# Designing a minibinder against TsaE

How can a small protein cover a greasy patch without clashing with the negative charges around it? That is the problem at this site on TsaE, a tRNA threonylcarbamoyladenosine biosynthesis protein from Desulfonauticus, where a strand edge lies beside hydrophobic side chains and a rim of carboxylates. All structures and binding outcomes here are computed, and none comes from an experiment.

Target: MKINNLNLNKTQKLAHLLGNIFSLTNKWPIILLEGTLGAGKTTFVRFFVENFPQGELAEVGSPSFNILNLYPTIPEIAHLDLYRLSSLGWDDFLEEIIFDPFKIKLIEWSNFLPKSIQLEDYLKISIQIEKNLRTFSFTAKGSGRKILSQLNV

Starting binder, 67 residues: VRIFRESDDRELTLRFEAEGFSFYLVYNEDTGKYRIMLYDLSGFRGLSRRELFDLFRRLAREFIRLI

The predicted pose of the binder on its target:
Amino acid sequence: MKINNLNLNKTQKLAHLLGNIFSLTNKWPIILLEGTLGAGKTTFVRFFVENFPQGELAEVGSPSFNILNLYPTIPEIAHLDLYRLSSLGWDDFLEEIIFDPFKIKLIEWSNFLPKSIQLEDYLKISIQIEKNLRTFSFTAKGSGRKILSQLNV
Amino acid sequence: VRIFRESDDRELTLRFEAEGFSFYLVYNEDTGKYRIMLYDLSGFRGLSRRELFDLFRRLAREFIRLI
């Protein structure tokens, strides 16, 4: 599925819709975020996070220089960037976070997940810059397919 | 448990540390918003890190409630 020509306001509406869909369930696919620096990944996460209870308390930032940001929403939202693990190596504590059923997870640089970790339930979101607009591309597995069908209707 | 205060202009950072596990509370003094951050994953494995993580989350929430 592909959504073209998103400005900031349309990006916010998309992120809020996804947050609303997530809020109606307690079983969440892992969100896999892709896009270059400046594509709007952190902006999308900020709009998504603000839509949850206690989202007004969350200081959303890029996890590019750290491994995990945890936001004080209900449920808590874990925002990970795995880029630094390419050189630091894998740490099993991250499995506890990634597979914690009581947290919503967003993962940047998921290509650095070890091959032994096979994600069964995900929603992959790729953000592409097209002039001053964005194109959002979606792929899904498992429970992510249900979420994706709700976005398209 | 050791707690270190680190400050930058508009941000207060508290570092909670025990048994080689470090956990950060980052608080924006202008907006009142915060996040919890893991920067370094060194230290012991298993339940002690999970228990420390949960303890530090509770301590961080209590700190925010008091300021």

Every swap is in the binder. Each round is compared with the best design so far, the reference, and only an improvement is carried forward.

## The pairing strand and the following loop

Leu38, on the binder's pairing strand, makes backbone hydrogen bonds with target Ile67 and Leu68 and rests against Leu68 and Phe93. How does Leu38Trp compare with the reference? Its predicted affinity falls short. No reliable binding arrangement emerges, perhaps because the indole is too bulky here.

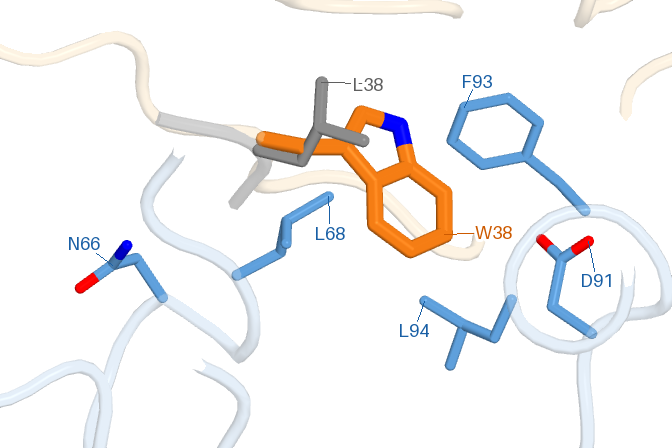
Leu38Trp near target Leu68 and Phe93, with the old side chain gray, the new one orange and target residues blue. Here and below, any dashes link polar atoms that lie close in one sampled model; the text goes by what most predictions agree on, which may be fewer bonds.

Is Arg49Met likely to gain or lose affinity, given that this loop arginine forms a salt bridge with target Asp91 and leans on Phe93? Likely neither. Methionine gives up the bridge but still touches Phe93, suggesting that a long side chain can do without the charge.

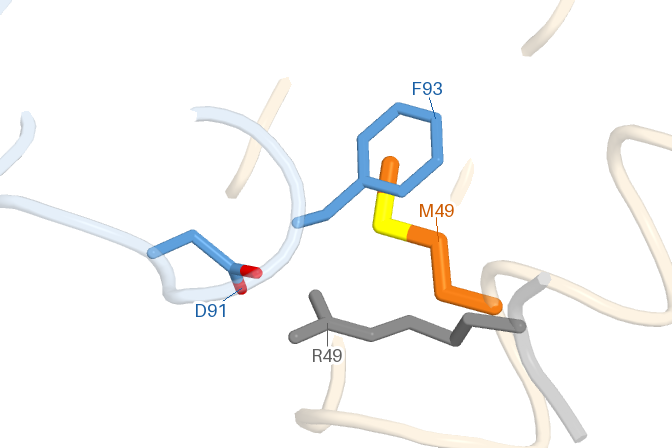
Arg49Met with target Asp91 and Phe93.

Tyr39 lies against target Phe65 and Asn66, and its backbone bonds to Arg84. Would Tyr39Gln hurt? No, the interaction probably stays the same. Glutamine keeps only the backbone bond, so the ring seems to contribute little.

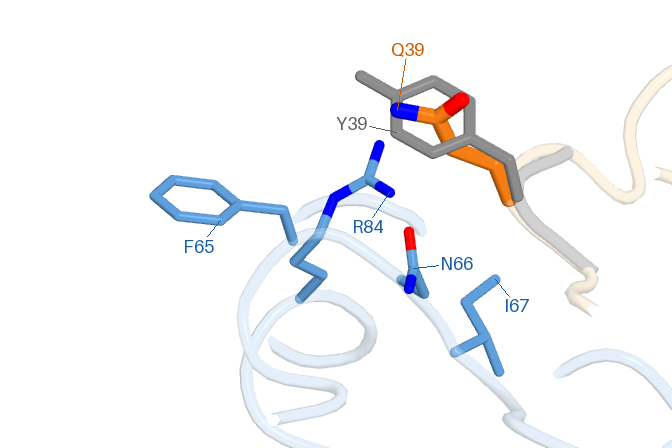
Tyr39Gln with target Phe65, Asn66, Ile67 and Arg84.

What should Leu38Tyr do to binding, replacing the leucine that meets target Leu68 and Phe93? Probably weaken it. The complex cannot be modelled with confidence; a hydroxyl may be costly to bury among these nonpolar groups.

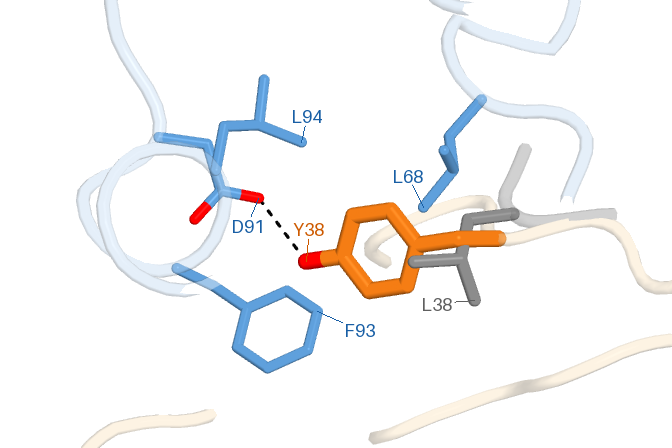
Leu38Tyr with target Leu68, Asp91, Phe93 and Leu94.

Leu41, just past the strand, nestles against target Ile67, Asp91 and Leu94. How does Leu41Arg compare? It is predicted to fall far short, with no dependable placement on the target. Despite the nearby aspartate, this spot is probably too greasy for a charge.

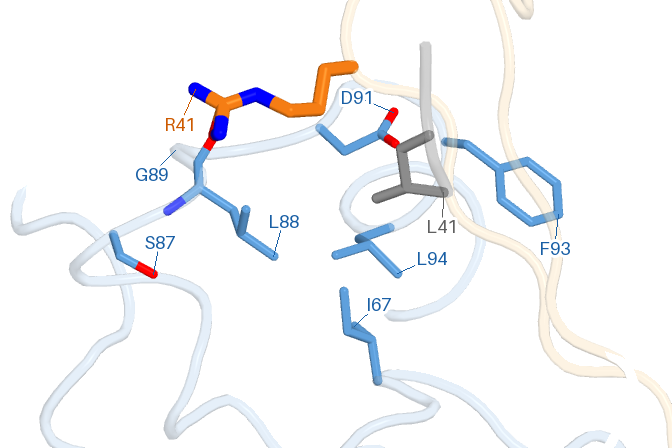
Leu41Arg near target Ile67, Asp91 and Leu94.

Ile36 touches target Leu70 and pairs with its backbone. Does Ile36Glu gain or lose? Affinity probably holds. Glutamate loses the side-chain contact and approaches target Glu76, but the backbone pairing survives and may be what matters most.

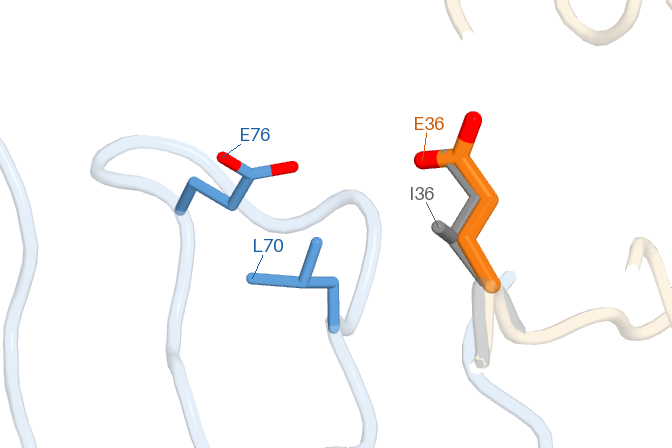
Ile36Glu with target Leu70 and Glu76.

## Around the hydrophobic patch

Is Asp40Ile likely to hurt, at a strand position with no consistent target contact? No, it should help, and it joins the reference. Isoleucine packs against target Ile67, Asp91 and Leu94, and binder Gly43 gains a backbone bond with target Leu88. Replacing a carboxylate near Asp91 with hydrocarbon plausibly relieves repulsion while covering nonpolar surface.

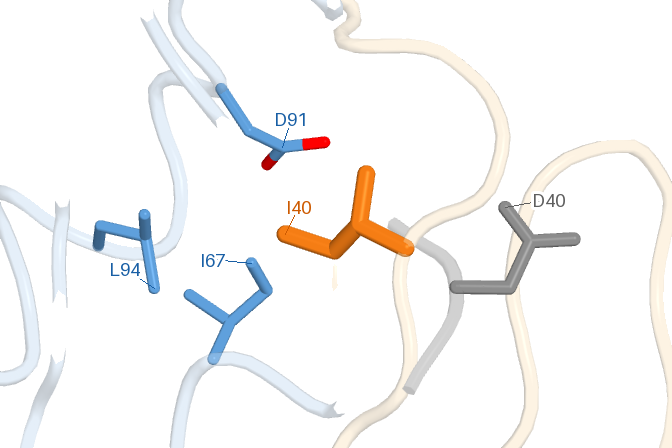
Asp40Ile with target Ile67, Asp91 and Leu94.

What would Arg49Ser do, removing the arginine that reaches target Asp91 and Phe93? Probably weaken binding. Serine still touches Phe93, but the salt bridge goes, and binder Ile40 and Gly43 lose target contacts. Since methionine is tolerated in the starting design, lost length may matter more than lost charge.

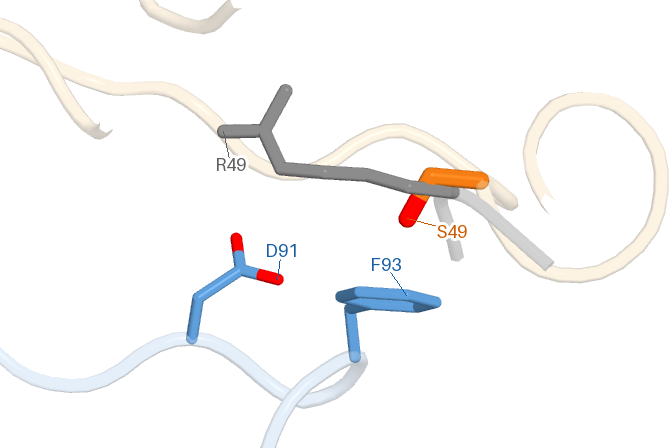
Arg49Ser with target Asp91 and Phe93.

Leu38 still sits against target Leu68 and Phe93. How does Leu38Phe compare? It outperforms the reference in predicted affinity and is kept. The ring preserves those contacts and reaches target Asp91 and Leu94, while binder Ile40 trades these two for target Leu88. Phenylalanine may fill the space without tryptophan's bulk or tyrosine's hydroxyl, though both of those were tried before Asp40Ile.

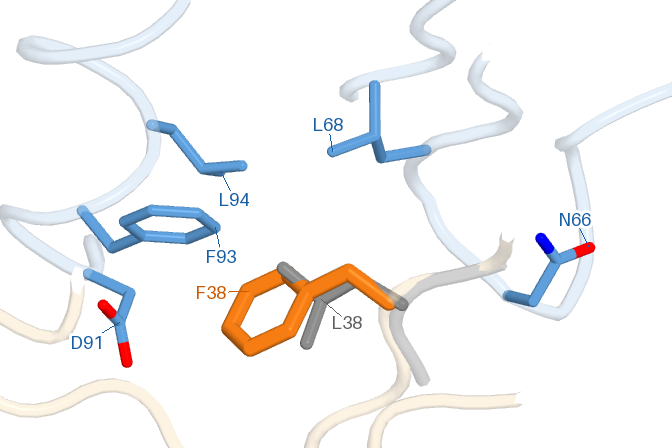
Leu38Phe with target Leu68, Asp91, Phe93 and Leu94.

## The acidic rim

Binder Asn28 grazes target Glu59, Phe44 bonds through its backbone to target Trp90, Asp91 and Asp92, and Arg50 bridges to target Asp100 near Lys103. Does Asn28Asp/Phe44Leu/Arg50Glu gain or lose affinity? It is likely to lose a great deal, and no trustworthy complex results. New carboxylates facing Glu59 and Asp100 could be repelled, but no single swap can be blamed.

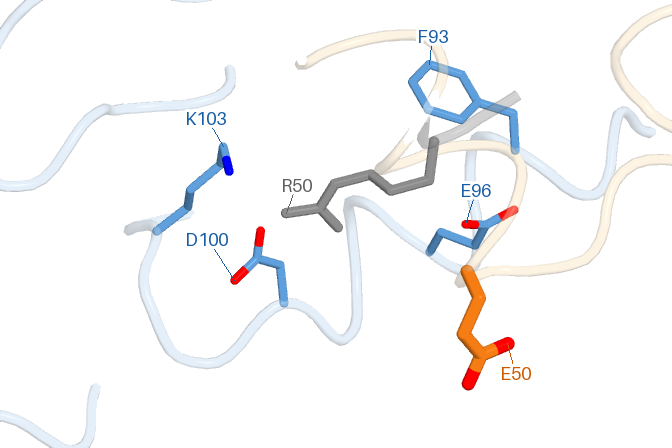
Arg50Glu, with the variant laid onto the earlier design's pose, near target Glu96, Asp100 and Lys103.

Binder Phe23 contacts target Phe93, Arg45 lies against target Asp92, and Ser48 hydrogen-bonds to target Glu96. Would Phe23Tyr/Arg45Leu/Ser48Tyr hurt? Yes, likely badly. Neither tyrosine holds a target contact, Leu45 touches target Asp91 instead, and several of the loop's backbone bonds vanish. The combination appears to unseat the loop.

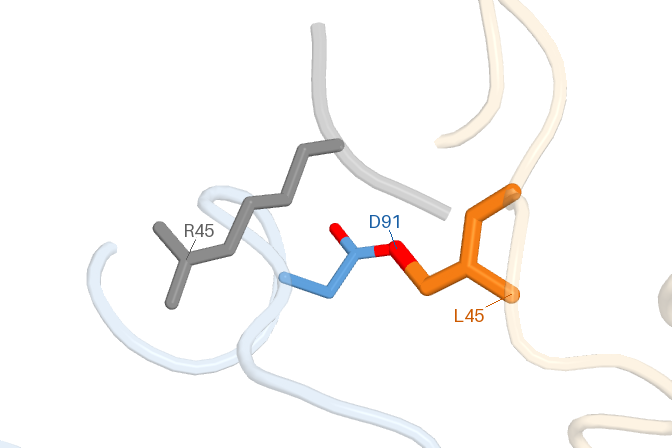
Arg45Leu beside target Asp91, with the old binder laid onto the new pose.

What should Arg61Asp do, at a helix position with no lasting target contact? Probably weaken binding greatly. Aspartate makes no contact either, but binder Arg50 loses its bridge to target Asp100, and binder Phe53 leaves target Ile97. Local contacts do not explain so large a drop; repulsion from the acidic surface or a disturbed helix might.

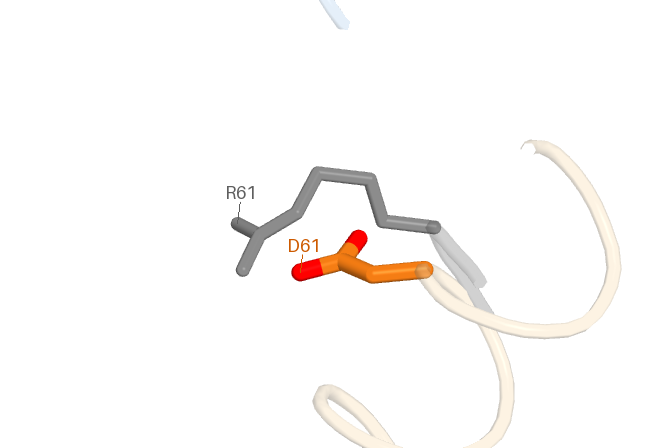
Arg61Asp, with no target residue close enough to be drawn.

Binder Ile40 meets target Ile67 and Leu88, Gly46 bonds through its backbone to target Asp92, and Arg50 pairs with target Asp100. How does Ile40Gln/Gly46Ala/Arg50Tyr compare? It is predicted to fall far short, with no convincing bound arrangement. Lost hydrophobic packing, a less flexible loop and a missing salt bridge could each contribute.

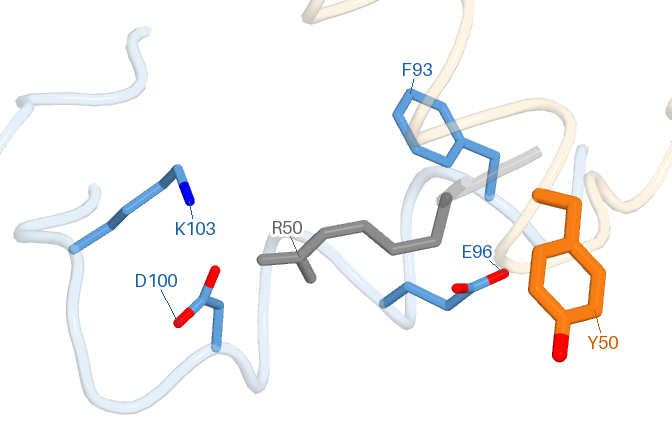
Arg50Tyr, with the variant laid onto the earlier design's pose, near target Phe93, Glu96, Asp100 and Lys103.

## Across the sheet, loop and helix

Met37, on the pairing strand, touches target Asn66. Does Met37Glu gain or lose affinity? Likely neither. Glutamate keeps that contact, and this polar neighborhood seems to accept either side chain.

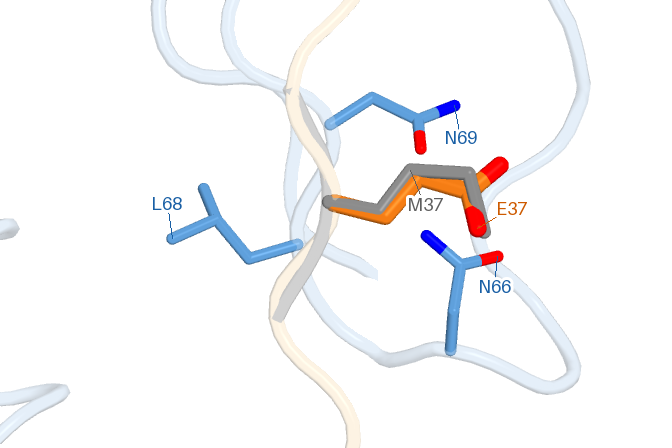
Met37Glu with target Asn66, Leu68 and Asn69.

Is Phe44Arg likely to hurt, where the binder's backbone bonds to target Trp90, Asp91 and Asp92? Yes, the predicted loss is large. Arginine holds no target contact, and binder Gly43, Arg45 and Gly46 also let go. The phenyl ring may help shape the loop in this design.

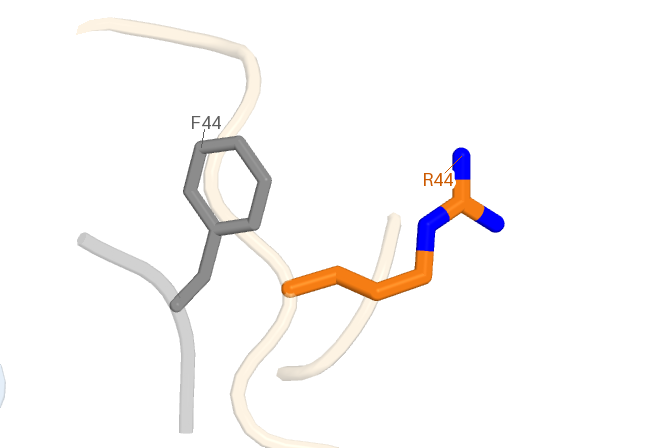
Phe44Arg, with the old binder laid onto the new pose and no target residue close enough to be drawn.

Binder Glu11 has no regular target partner, Phe44 makes those same backbone bonds, and Phe53 rests on target Leu70, Phe93 and Ile97. What should Glu11His/Phe44Arg/Phe53Leu do to binding? Probably strengthen it, and these swaps are kept. His11 and binder Asn28 hydrogen-bond to target Glu59, Arg44 retains the loop's backbone bonds, and Leu53 touches Leu70 and Phe93 but not Ile97. Arginine's effect at 44 thus seems to depend on its companions, perhaps through removal of an acid near Glu59 or repacking around Leu53, though neither is tested alone.

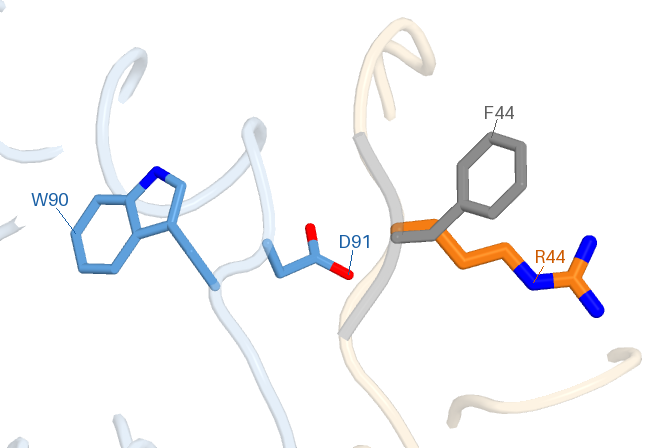
Phe44Arg with target Trp90 and Asp91.

## What this target wants

The best design carries Glu11His/Leu38Phe/Asp40Ile/Phe44Arg/Phe53Leu. Its interface is modelled with confidence, and its predicted binding is far better than the starting design's.

Final binder: VRIFRESDDRHLTLRFEAEGFSFYLVYNEDTGKYRIMFYILSGRRGLSRRELLDLFRRLAREFIRLI

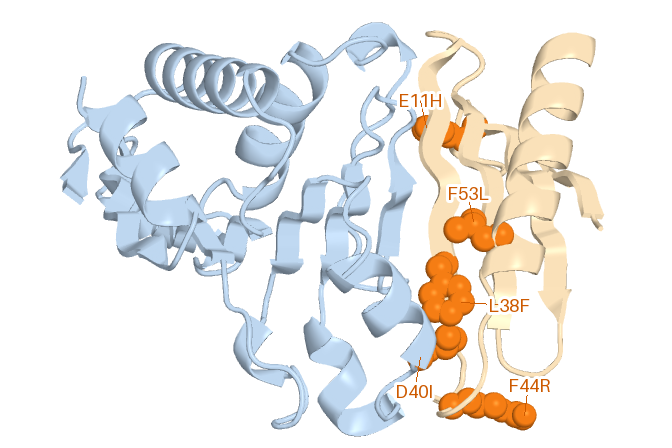
The final complex, with the target pale blue, the binder pale orange and side chains that differ from the start as orange spheres.

The predictions favor a strand whose backbone at binder positions 34, 36 and 38 pairs with target Leu57, Glu59, Leu70 and Leu68. The side chains at 36, 37 and 39 tolerate the polar replacements tried. The hydrophobic patch is choosier, favoring phenylalanine at binder 38, isoleucine at 40 and leucine at 41, with Phe23, a long side chain at 49 and a nonpolar one at 53 covering target Phe93.

At the rim, the models favor a binder loop at 43 to 46 that keeps its backbone bonds to target Leu88 and Trp90 through Asp92. The best design also offers hydrogen-bonding groups to target Glu59 and Glu96, and arginines to target Asp91, Asp100 and Glu76. In the binder, the predictions argue against tryptophan or tyrosine at 38, aspartate at 40 or 61, arginine at 41, serine at 49, and arginine at 44 without its accompanying swaps.